# Designing an antibody Fv against a TusA-family sulfurtransferase

The target is a sulfurtransferase TusA family protein from an unclassified Psychrobacter.

Target sequence: MSLSAHTAPTDAQPWLAKLPTEITETLTAPIETFIDGRNLACPMPLLKTKVGLRTVNMGNMLYLLATDPNSQTDIQAFCRQSNLPLYQYTTPNDTTEGFVYHFFILKSQ

Starting antibody Fv, heavy (H:) and light (L:) variable domains: VH: EVQLVESGGGLVQPGGSLRLSCAASGFTISEVAMHWVRQAPGKGLEWVAYIKPSDGTTYYADSVKGRFTISADTSKNTAYLQMNSLRAEDTAVYYCARGSGPWITNVRALFYWGQGTLVTVSS VL: DIQMTQSPSSLSASVGDRVTITCRASQSINHWLAWYQQKPGKAPKLLIYSIYARQSGVPSRFSGSRSGTDFTLTISSLQPEDFATYYCQQSYSYPSTFGQGTKVEIK

This is the structural model for those sequences.
């Protein structure tokens, strides 16, 4: 078993279980912070991400969910400008039209 | 399953040319960066060239600039290294390598490697 | 060009030993540092990227760390399959460059 799943916050576990094994196997670092940003309009998922990263230890990860498609642009731009590795995957939203966007951010600086 | 298979190596005289091929499977090369890395017998690794097929960006090591050309044919899912004006110091095993996958960005590393093809430049 | 200087060039160790390998960059390279393992006659294999992140399938005994422009690969408890040559690589700027390699041998 790859491995970030058992080193993640309890409330992140159901969301990790929705991801293909191929993706979860790449998430080898501990997930220290989980942010459920579903149903928040941009820029709120990004703002919570910036705050949440302050508590993530170097080499570990933050996990964000969002449903606003514009959060993809926000998170991608932030990670590019900050030189942070970004992992992305998209799943259908079980409860509404649209998608759930999954972001994992490695605190590498 | 990601696979990279190099071909086209062999024995060539100084001043000669060879074209190396890197056939990729299990991913689409237009979605990633492709690299060539070489290793002279008994020596360490030397990065040689980079291409990002999506926008055509290329980079080269100073030791090969002007003599080698990296390219990609996305319809064949294959990267190439055209090597001209070969010198004895170009003797090496040449590896092709792939960057990060499409769902990981802001990462620069060589995630998958072929098994290499030997180029020998000798009189 | 950015030089990457590895130390030591070789070391001998026993199964179960803690092994550390250091790579020093000639200038700041941000987080653009990777480690590779290579066994004789084989292609290199990615171990760690972005200083800290293990590639899929790499055992947790491998870890990376940083102090300024010094980067360290640690093997917490050496296993028989870990006897190999290890390389660091910077990709902050092109041309990308590798360290000279560190050969880890059985004692």
């Amino acid at each position: 078993m790859s491995l970030s799943a058992h080193t993640a916050p309890t409330d992140a576990q159901p969301w990790l279980a929705k991801l293909p094994t191929e993706i979860t196997e790449t998430l080898t670092a501990p997930i220290e912070t989980f942010i459920d940003g579903r149903n928040l309009a941009c820029p709120m998922p990004l703002l919570k991400t910036k705050v949440g990263l302050r508590t993530v230890n170097m080499g570990n990860m933050l996990y964000l969910l969002a449903t606003d498609p514009n959060s993809q642009t926000d998170i991608q731009a932030f990670c590019r400008q900050s030189n942070l590795p970004l992992y992305q995957y998209t799943t259908p939203n079980d409860t509404t039209e649209g998608f759930v966007y999954h972001f994992f951010i490695l605190k590498s600086q | 399953e990601v696979q990279l298979v190099e071909s086209g190596g062999g024995l060539v005289q100084p001043g000669g040319s060879l074209r190396l091929s890197c056939a990729a499977s299990g991913f689409t090369i237009s979605e990633v960066a492709m690299h060539w890395v070489r290793q002279a017998p008994g020596k360490g690794l030397e990065w040689v060239a980079y291409i990002k097929p999506s926008d055509g960006t290329t980079y080269y090591a100073d030791s090969v600039k002007g003599r080698f050309t990296i390219s990609a044919d996305t319809s064949k899912n294959t990267a190439y290294l055209q090597m001209n004006s070969l010198r004895a110091e170009d003797t090496a095993v040449y590896y092709c390598a792939r960057g990060s996958g499409p769902w990981i960005t802001n990462v620069r590393a060589l995630f998958y490697w072929g098994q290499g093809t030997l180029v020998t430049v000798s009189s | 060009d950015i030089q990457m200087t590895q130390s030591p060039s070789s070391l001998s160790a026993s199964v179960g030993d803690r092994v550390t390998i250091t790579c020093r960059a000639s200038q700041s390279i941000n987080h653009w540092l990777a480690w590779y393992q290579q066994k004789p006659g084989k292609a290199p294999k990615l171990l760690i990227y972005s200083i800290y992140a293990r590639q899929s399938g790499v055992p947790s005994r491998f870890s990376g760390s940083r102090s300024g422009t010094d980067f360290t690969l640690t093997i917490s408890s050496l296993q028989p399959e870990d006897f190999a040559t290890y390389y660091c690589q910077q990709s902050y700027s092109y041309p990308s460059t590798f360290g000279q390699g560190t050969k880890v041998e059985i004692k």

Every structure here, and every gain, loss or lack of change, is a computed estimate and not a measurement. Residues are numbered sequentially along each chain, not by an antibody scheme.

## Light-chain framework and CDR2: positions 49 and 54

Round 1 makes one edit, L:Y49K, in the light-chain framework beside CDR2. In this variant, recognition of the target is predicted to be far poorer, and the starting design remains the best design so far. L:Tyr49 begins with a side-chain hydrogen bond to the target's Tyr87. The lysine has no reliably modelled placement, so its new contacts can't be described. A likely factor is the swap of an aromatic, neutral side chain for a charged, flexible one next to a tyrosine.

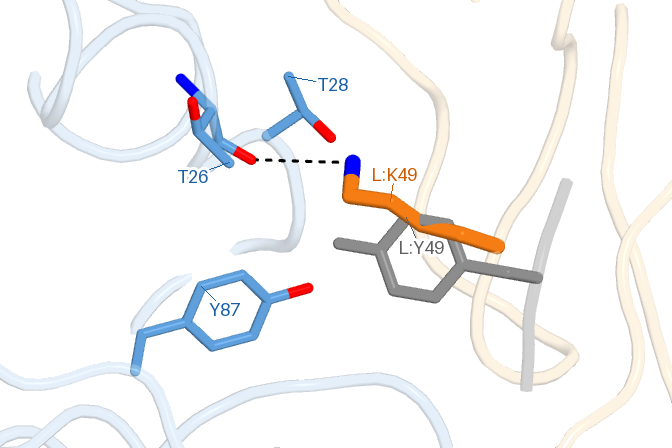
Close-up of L:Y49K with the target's Thr26, Thr28 and Tyr87; the old side chain is gray, the new one orange and the target's residues blue. Dashes in these pictures mark polar contacts in a single prediction; the text goes by what most predictions agree on, which may be fewer bonds.

Round 2 makes the edit L:R54H, in light-chain CDR2. Binding with L:R54H is predicted to hold at about the same level, so the edit is not carried forward. L:Arg54 meets the target's Thr28 in three ways: its backbone makes a hydrogen bond to Thr28, its side chain makes another to the backbone of Thr28, and the side chain also rests against that residue. With histidine, only the bond from the binder's backbone remains. The arginine side chain therefore seems to add little here, despite its contacts.

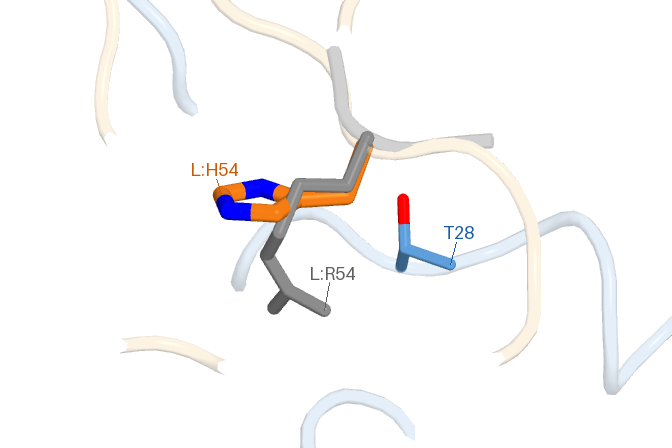
Close-up of L:R54H with the target's Thr28.

## The middle of heavy-chain CDR3: positions 104 to 106

Round 3 makes the edit H:T105Q, in heavy-chain CDR3. With H:T105Q introduced, the predicted affinity of the binder for the target rises, and the edit becomes part of the best design so far. H:Thr105 holds the target's Leu86 through a hydrogen bond between the two backbones. Glutamine keeps that bond, lays its side chain against Leu86 and adds a hydrogen bond to the target's Gln88. The probable benefit is reach: glutamine is longer than threonine and ends in a polar amide that suits another glutamine.

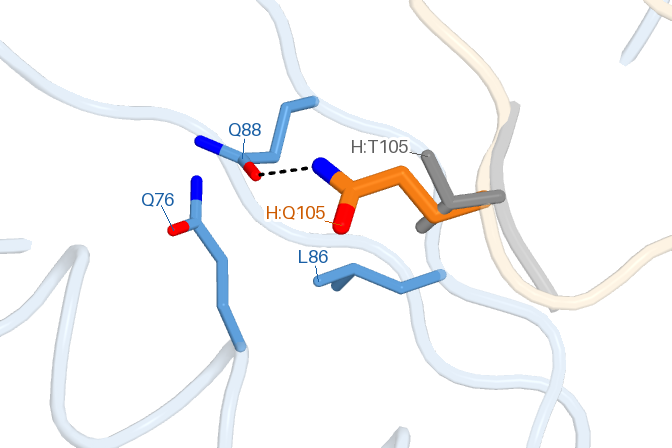
Close-up of H:T105Q with the target's Gln76, Leu86 and Gln88.

Round 4 makes the edit H:I104K, one position earlier in the loop. In this variant, recognition of the target is predicted to be far poorer, and the best design so far is unchanged. H:Ile104 sits against the target's Tyr87. The lysine still touches Tyr87 and also reaches Thr26, so the loss is not one of contact. A plausible reason is that a charged side chain now occupies a place that suited a greasy one.

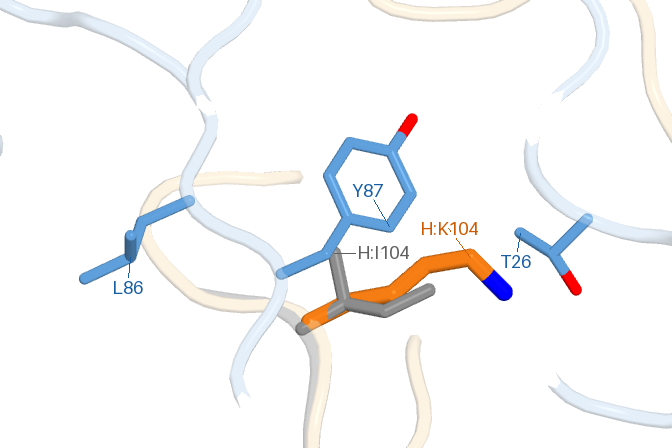
Close-up of H:I104K with the target's Thr26, Leu86 and Tyr87.

Round 5 makes the edit H:N106Y, on the other side of H:Gln105. Binding with H:N106Y is predicted to worsen, and the asparagine stays. The side chain of H:Asn106 makes a hydrogen bond to the backbone of the target's Leu84. Tyrosine gives that up, bonds instead to the backbone of Gln76, and spreads over Cys79, Arg80 and Leu86. Meanwhile H:Gln105 loses its side-chain contacts with Leu86 and Gln88. The bulkier ring may gain its own contacts at the expense of its neighbor's.

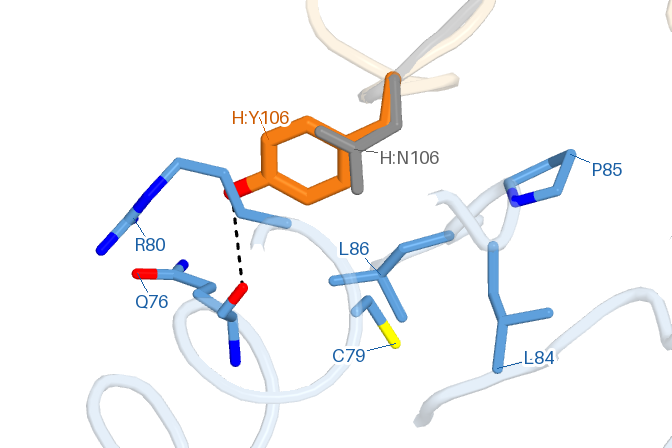
Close-up of H:N106Y with the target's Gln76, Cys79, Arg80, Leu84, Pro85 and Leu86.

## Light-chain loops and the start of heavy-chain CDR3

Round 6 makes three edits together, L:N30K + L:W32Y + L:A53V, two in light-chain CDR1 and one in CDR2. With all three introduced, the predicted affinity of the binder for the target rises, and they are carried forward as a set. In the best design so far, L:Asn30 and L:Trp32 only graze the target's Asn83, while L:Ala53 is at the margin of Tyr87 and Leu106. L:Lys30 now lies against Asn83, L:Tyr32 still only grazes it, and L:Val53 settles on Leu106. L:Arg54 loses its side-chain hydrogen bond to the backbone of Thr28. Valine is larger and greasier than alanine, which fits a leucine neighbor, but nothing here separates the three contributions.

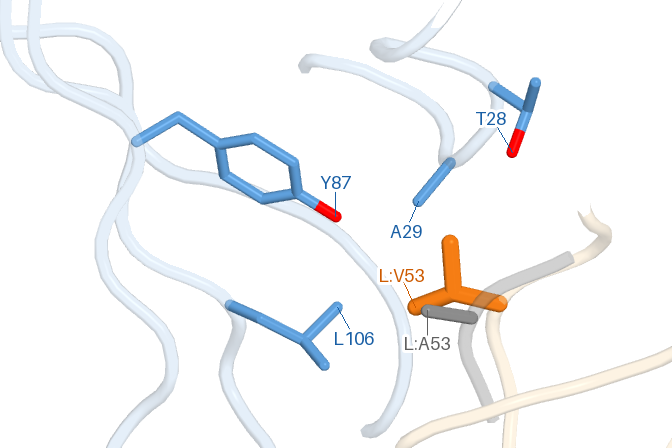
Close-up of L:A53V with the target's Thr28, Ala29, Tyr87 and Leu106.

Round 7 makes the edit H:S100P, near the start of heavy-chain CDR3. In this variant, recognition of the target is predicted to be about as good as before, and the serine stays. Neither residue has a lasting contact with the target, which fits the small effect. Elsewhere, the side chain of L:Ser56 loses its hydrogen bond to the backbone of the target's Glu25, apparently at little cost.

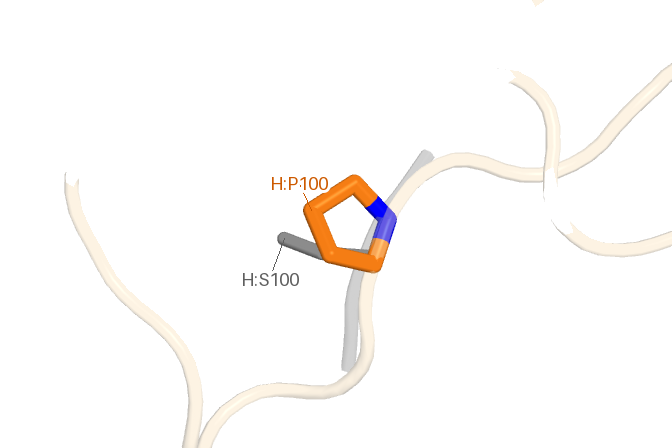
Close-up of H:S100P, with no target residue near enough to be drawn.

Round 8 makes the edit L:S56G, at that same CDR2 serine. Binding with L:S56G is predicted to worsen, and the serine is kept. Glycine has no side chain to make the bond to the backbone of Glu25, and merely brushes Glu25 and Thr28. Other residues gain: H:Trp103 reaches Glu22, while L:Tyr49 rests on Tyr87 and bonds to the backbone of Thr26. Since the serine's bond also disappears in round 7 without a clear penalty, its loss alone does not explain this result.

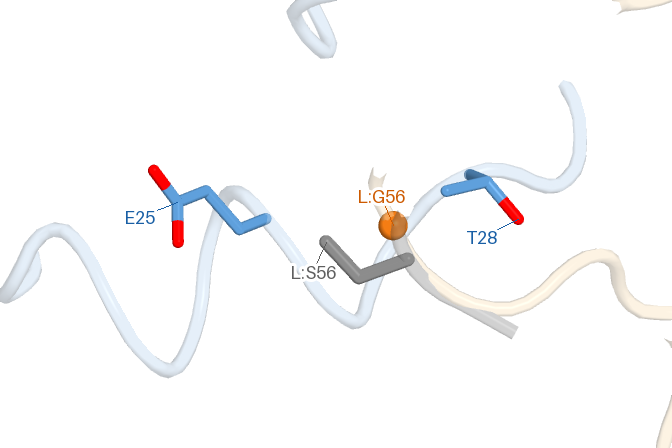
Close-up of L:S56G with the target's Glu25 and Thr28.

## Both chains around Tyr87 and Gln88

Round 9 makes three edits together, H:I104W + L:Y49I + L:S50I. With these introduced, the predicted affinity of the binder for the target falls a long way, and none is carried forward. H:Trp104 covers Thr26, Leu27, Leu86 and Tyr87, where isoleucine touched only Tyr87. L:Ile50 settles on Pro85 and Leu106, which L:Ser50 merely grazed. L:Ile49, however, has no lasting contact, and the hydrogen bond from L:Tyr49 to Tyr87 is gone, as is the one from L:Ser56 to the backbone of Glu25. H:Trp103 gains contact with Tyr87, and L:Tyr32 a hydrogen bond to Asn83. More greasy contact does not rescue the variant. Isoleucine cannot replace the tyrosine's hydrogen bond, which may contribute, but the edits are not separated.

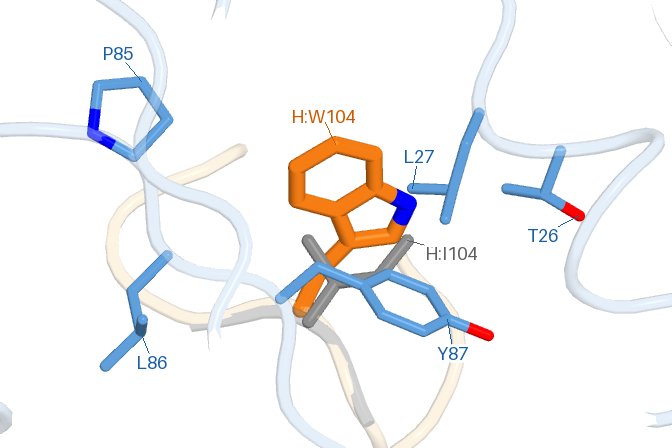
Close-up of H:I104W with the target's Thr26, Leu27, Pro85, Leu86 and Tyr87.

Round 10 also joins three edits, H:W103Y + H:Q105V + L:K30N. In this variant, recognition of the target is predicted to be far poorer, and the best design so far stands. H:Trp103 rests on the target's Ile23 and shares a backbone-to-backbone hydrogen bond with Gln88. Tyrosine keeps both and adds Tyr89. H:Val105 keeps its backbone bond and its contact with Leu86 but cannot make glutamine's side-chain bond to Gln88. L:Asn30 still lies against Asn83. L:Tyr49 gains contact with Tyr87 and a bond to the backbone of Thr26, while L:Ser56 trades its hydrogen bond for looser contact with Glu25. The lost polar bond to Gln88 may matter, yet the contacts do not account for so large a drop.

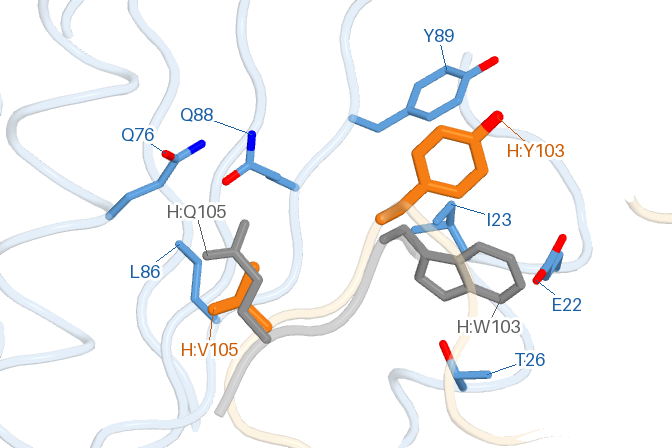
Close-up of H:W103Y and H:Q105V with the target's Glu22, Ile23, Thr26, Gln76, Leu86, Gln88 and Tyr89.

## Thr28 and the approach to heavy-chain Trp103

Round 11 returns to CDR2 with L:R54L. Binding with L:R54L is predicted to hold at about the same level, and the arginine stays. In the best design so far, L:Arg54 meets Thr28 only through a hydrogen bond from its own backbone, and leucine keeps that bond. As with histidine, the side chain seems to matter little.

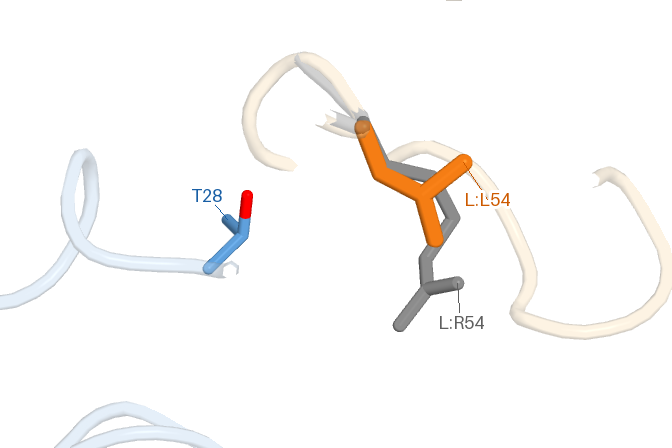
Close-up of L:R54L with the target's Thr28.

Round 12 makes the edit H:G101A, two positions before H:Trp103. With H:G101A introduced, the predicted affinity of the binder for the target rises, and the alanine is carried forward. Neither residue has a lasting contact with the target. The change shows up at H:Trp103, which now also touches Glu22 and makes a hydrogen bond to Thr26. Alanine is less flexible than glycine, so it may steady the loop that presents the tryptophan.

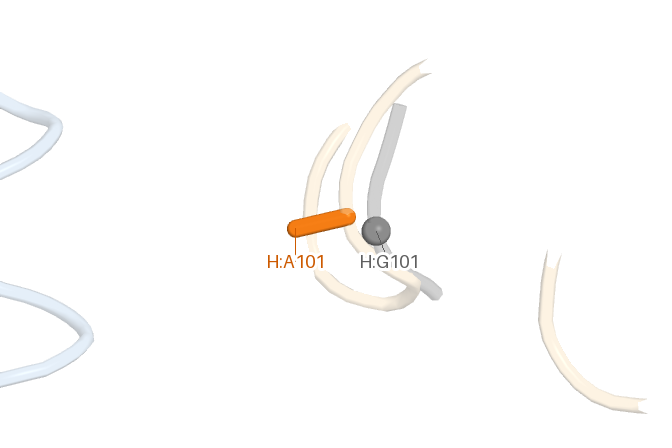
Close-up of H:G101A, with no target residue near enough to be drawn.

## Heavy-chain CDR3 and its light-chain neighbors

Round 13 makes three edits together, H:A101S + H:W103Y + H:Q105V. In this variant, recognition of the target is predicted to be far poorer, and all three are dropped. H:Ser101, like the alanine, has no lasting contact. H:Tyr103 keeps Ile23 and the backbone bond to Gln88 and gains Tyr89, but loses Glu22 and both the contact and the hydrogen bond with Thr26. H:Val105 again lacks the side-chain bond to Gln88, while L:Tyr49 gains contact with Tyr87. The lost polar contacts are a reasonable suspect, though no single edit can be blamed.

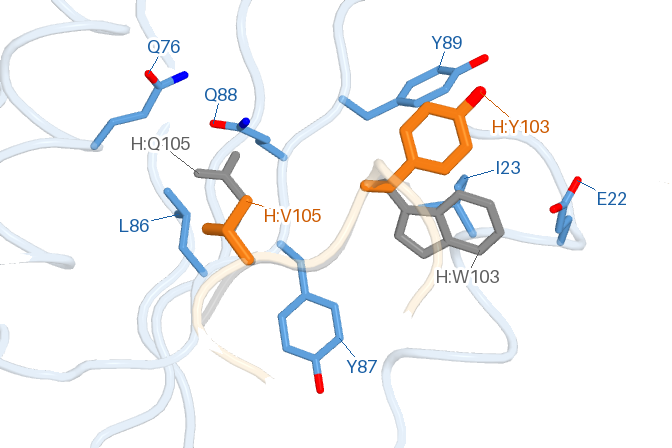
Close-up of H:W103Y and H:Q105V with the target's Glu22, Ile23, Gln76, Leu86, Tyr87, Gln88 and Tyr89.

Round 14 combines H:W103Y + H:V107P + L:R54G. Binding with this trio is predicted to worsen greatly, and the best design so far is unchanged. Before the edits, H:Trp103 has the contacts gained in round 12, H:Val107 rests on the target's Pro85, and the backbone of L:Arg54 bonds to Thr28. The variant has no reliable modelled pose, so its contacts cannot explain the drop or divide it among the edits.

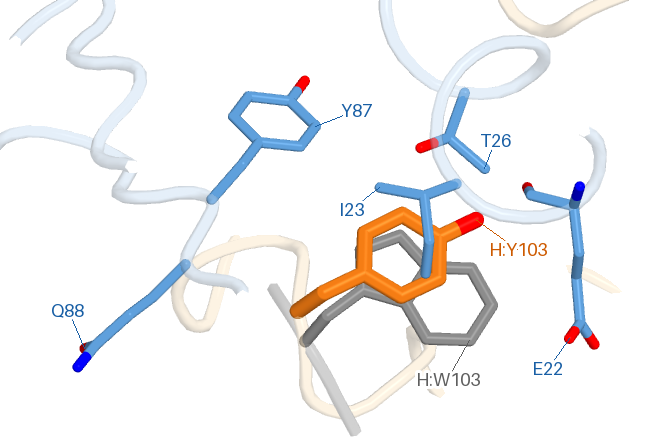
Close-up of H:W103Y, with the variant laid onto the earlier design's pose, and the target's Glu22, Ile23, Thr26, Tyr87 and Gln88.

Round 15 makes the edit L:Y32N, in light-chain CDR1. With L:Y32N introduced, the predicted affinity of the binder for the target holds about steady, and the tyrosine stays. L:Tyr32 only grazes Asn83, and the asparagine has no lasting contact at all. Little is there to lose, which fits the result.

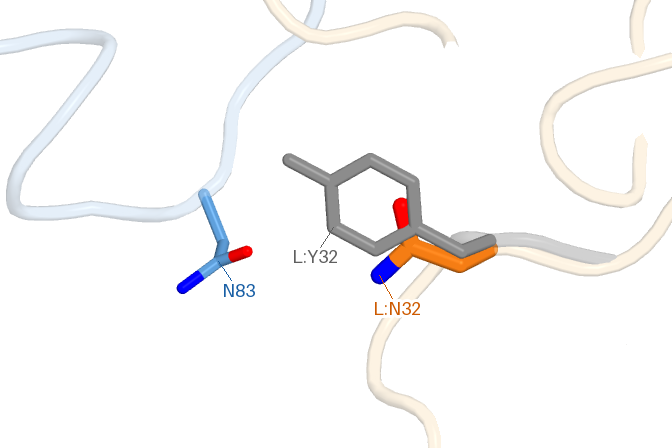
Close-up of L:Y32N with the target's Asn83.

The best design overall is the one reached in round 12. It carries H:G101A, H:T105Q, L:N30K, L:W32Y and L:A53V, and is predicted to bind far better than the start.

Final design, heavy and light variable domains: VH: EVQLVESGGGLVQPGGSLRLSCAASGFTISEVAMHWVRQAPGKGLEWVAYIKPSDGTTYYADSVKGRFTISADTSKNTAYLQMNSLRAEDTAVYYCARGSAPWIQNVRALFYWGQGTLVTVSS VL: DIQMTQSPSSLSASVGDRVTITCRASQSIKHYLAWYQQKPGKAPKLLIYSIYVRQSGVPSRFSGSRSGTDFTLTISSLQPEDFATYYCQQSYSYPSTFGQGTKVEIK

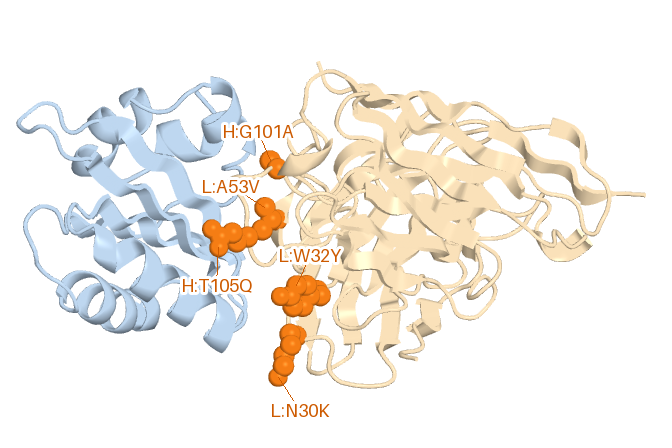
The whole final complex, with the target in pale blue, the binder in pale orange and the side chains that differ from the start as orange spheres.

## What this target wants from a binder

The predictions favor a heavy-chain CDR3 that runs along the target's Leu84 to Gln88. Position H:105 wants a long, polar, uncharged side chain: glutamine improves on threonine, and valine appears only in combinations that fail. H:106 favors asparagine, which bonds to the backbone of Leu84, over a bulky tyrosine. H:104 favors isoleucine against Tyr87. Lysine is clearly unfavorable there, and tryptophan is doubtful because it was tried only alongside other edits.

At H:103, tryptophan is the safer choice, since every combination with tyrosine fares far worse, though tyrosine was never tested alone. Alanine at H:101 helps without touching the target, a reminder that residues behind the interface can matter.

On the light chain, the predictions favor tyrosine at L:49, where its hydroxyl can bond to Tyr87. Lysine should be avoided, and isoleucine is suspect. L:56 favors serine over glycine, for reasons the contacts only partly show. Lysine at L:30 and valine at L:53 belong to a helpful set, but their separate worth is unknown. L:32 tolerates asparagine, and L:54 accepts histidine or leucine, so both offer room for changes made for other reasons.

The broadest caution is that added contact is a poor guide by itself: lysine or tryptophan at H:104 and tyrosine at H:106 all touch more of the target in variants predicted to bind less well.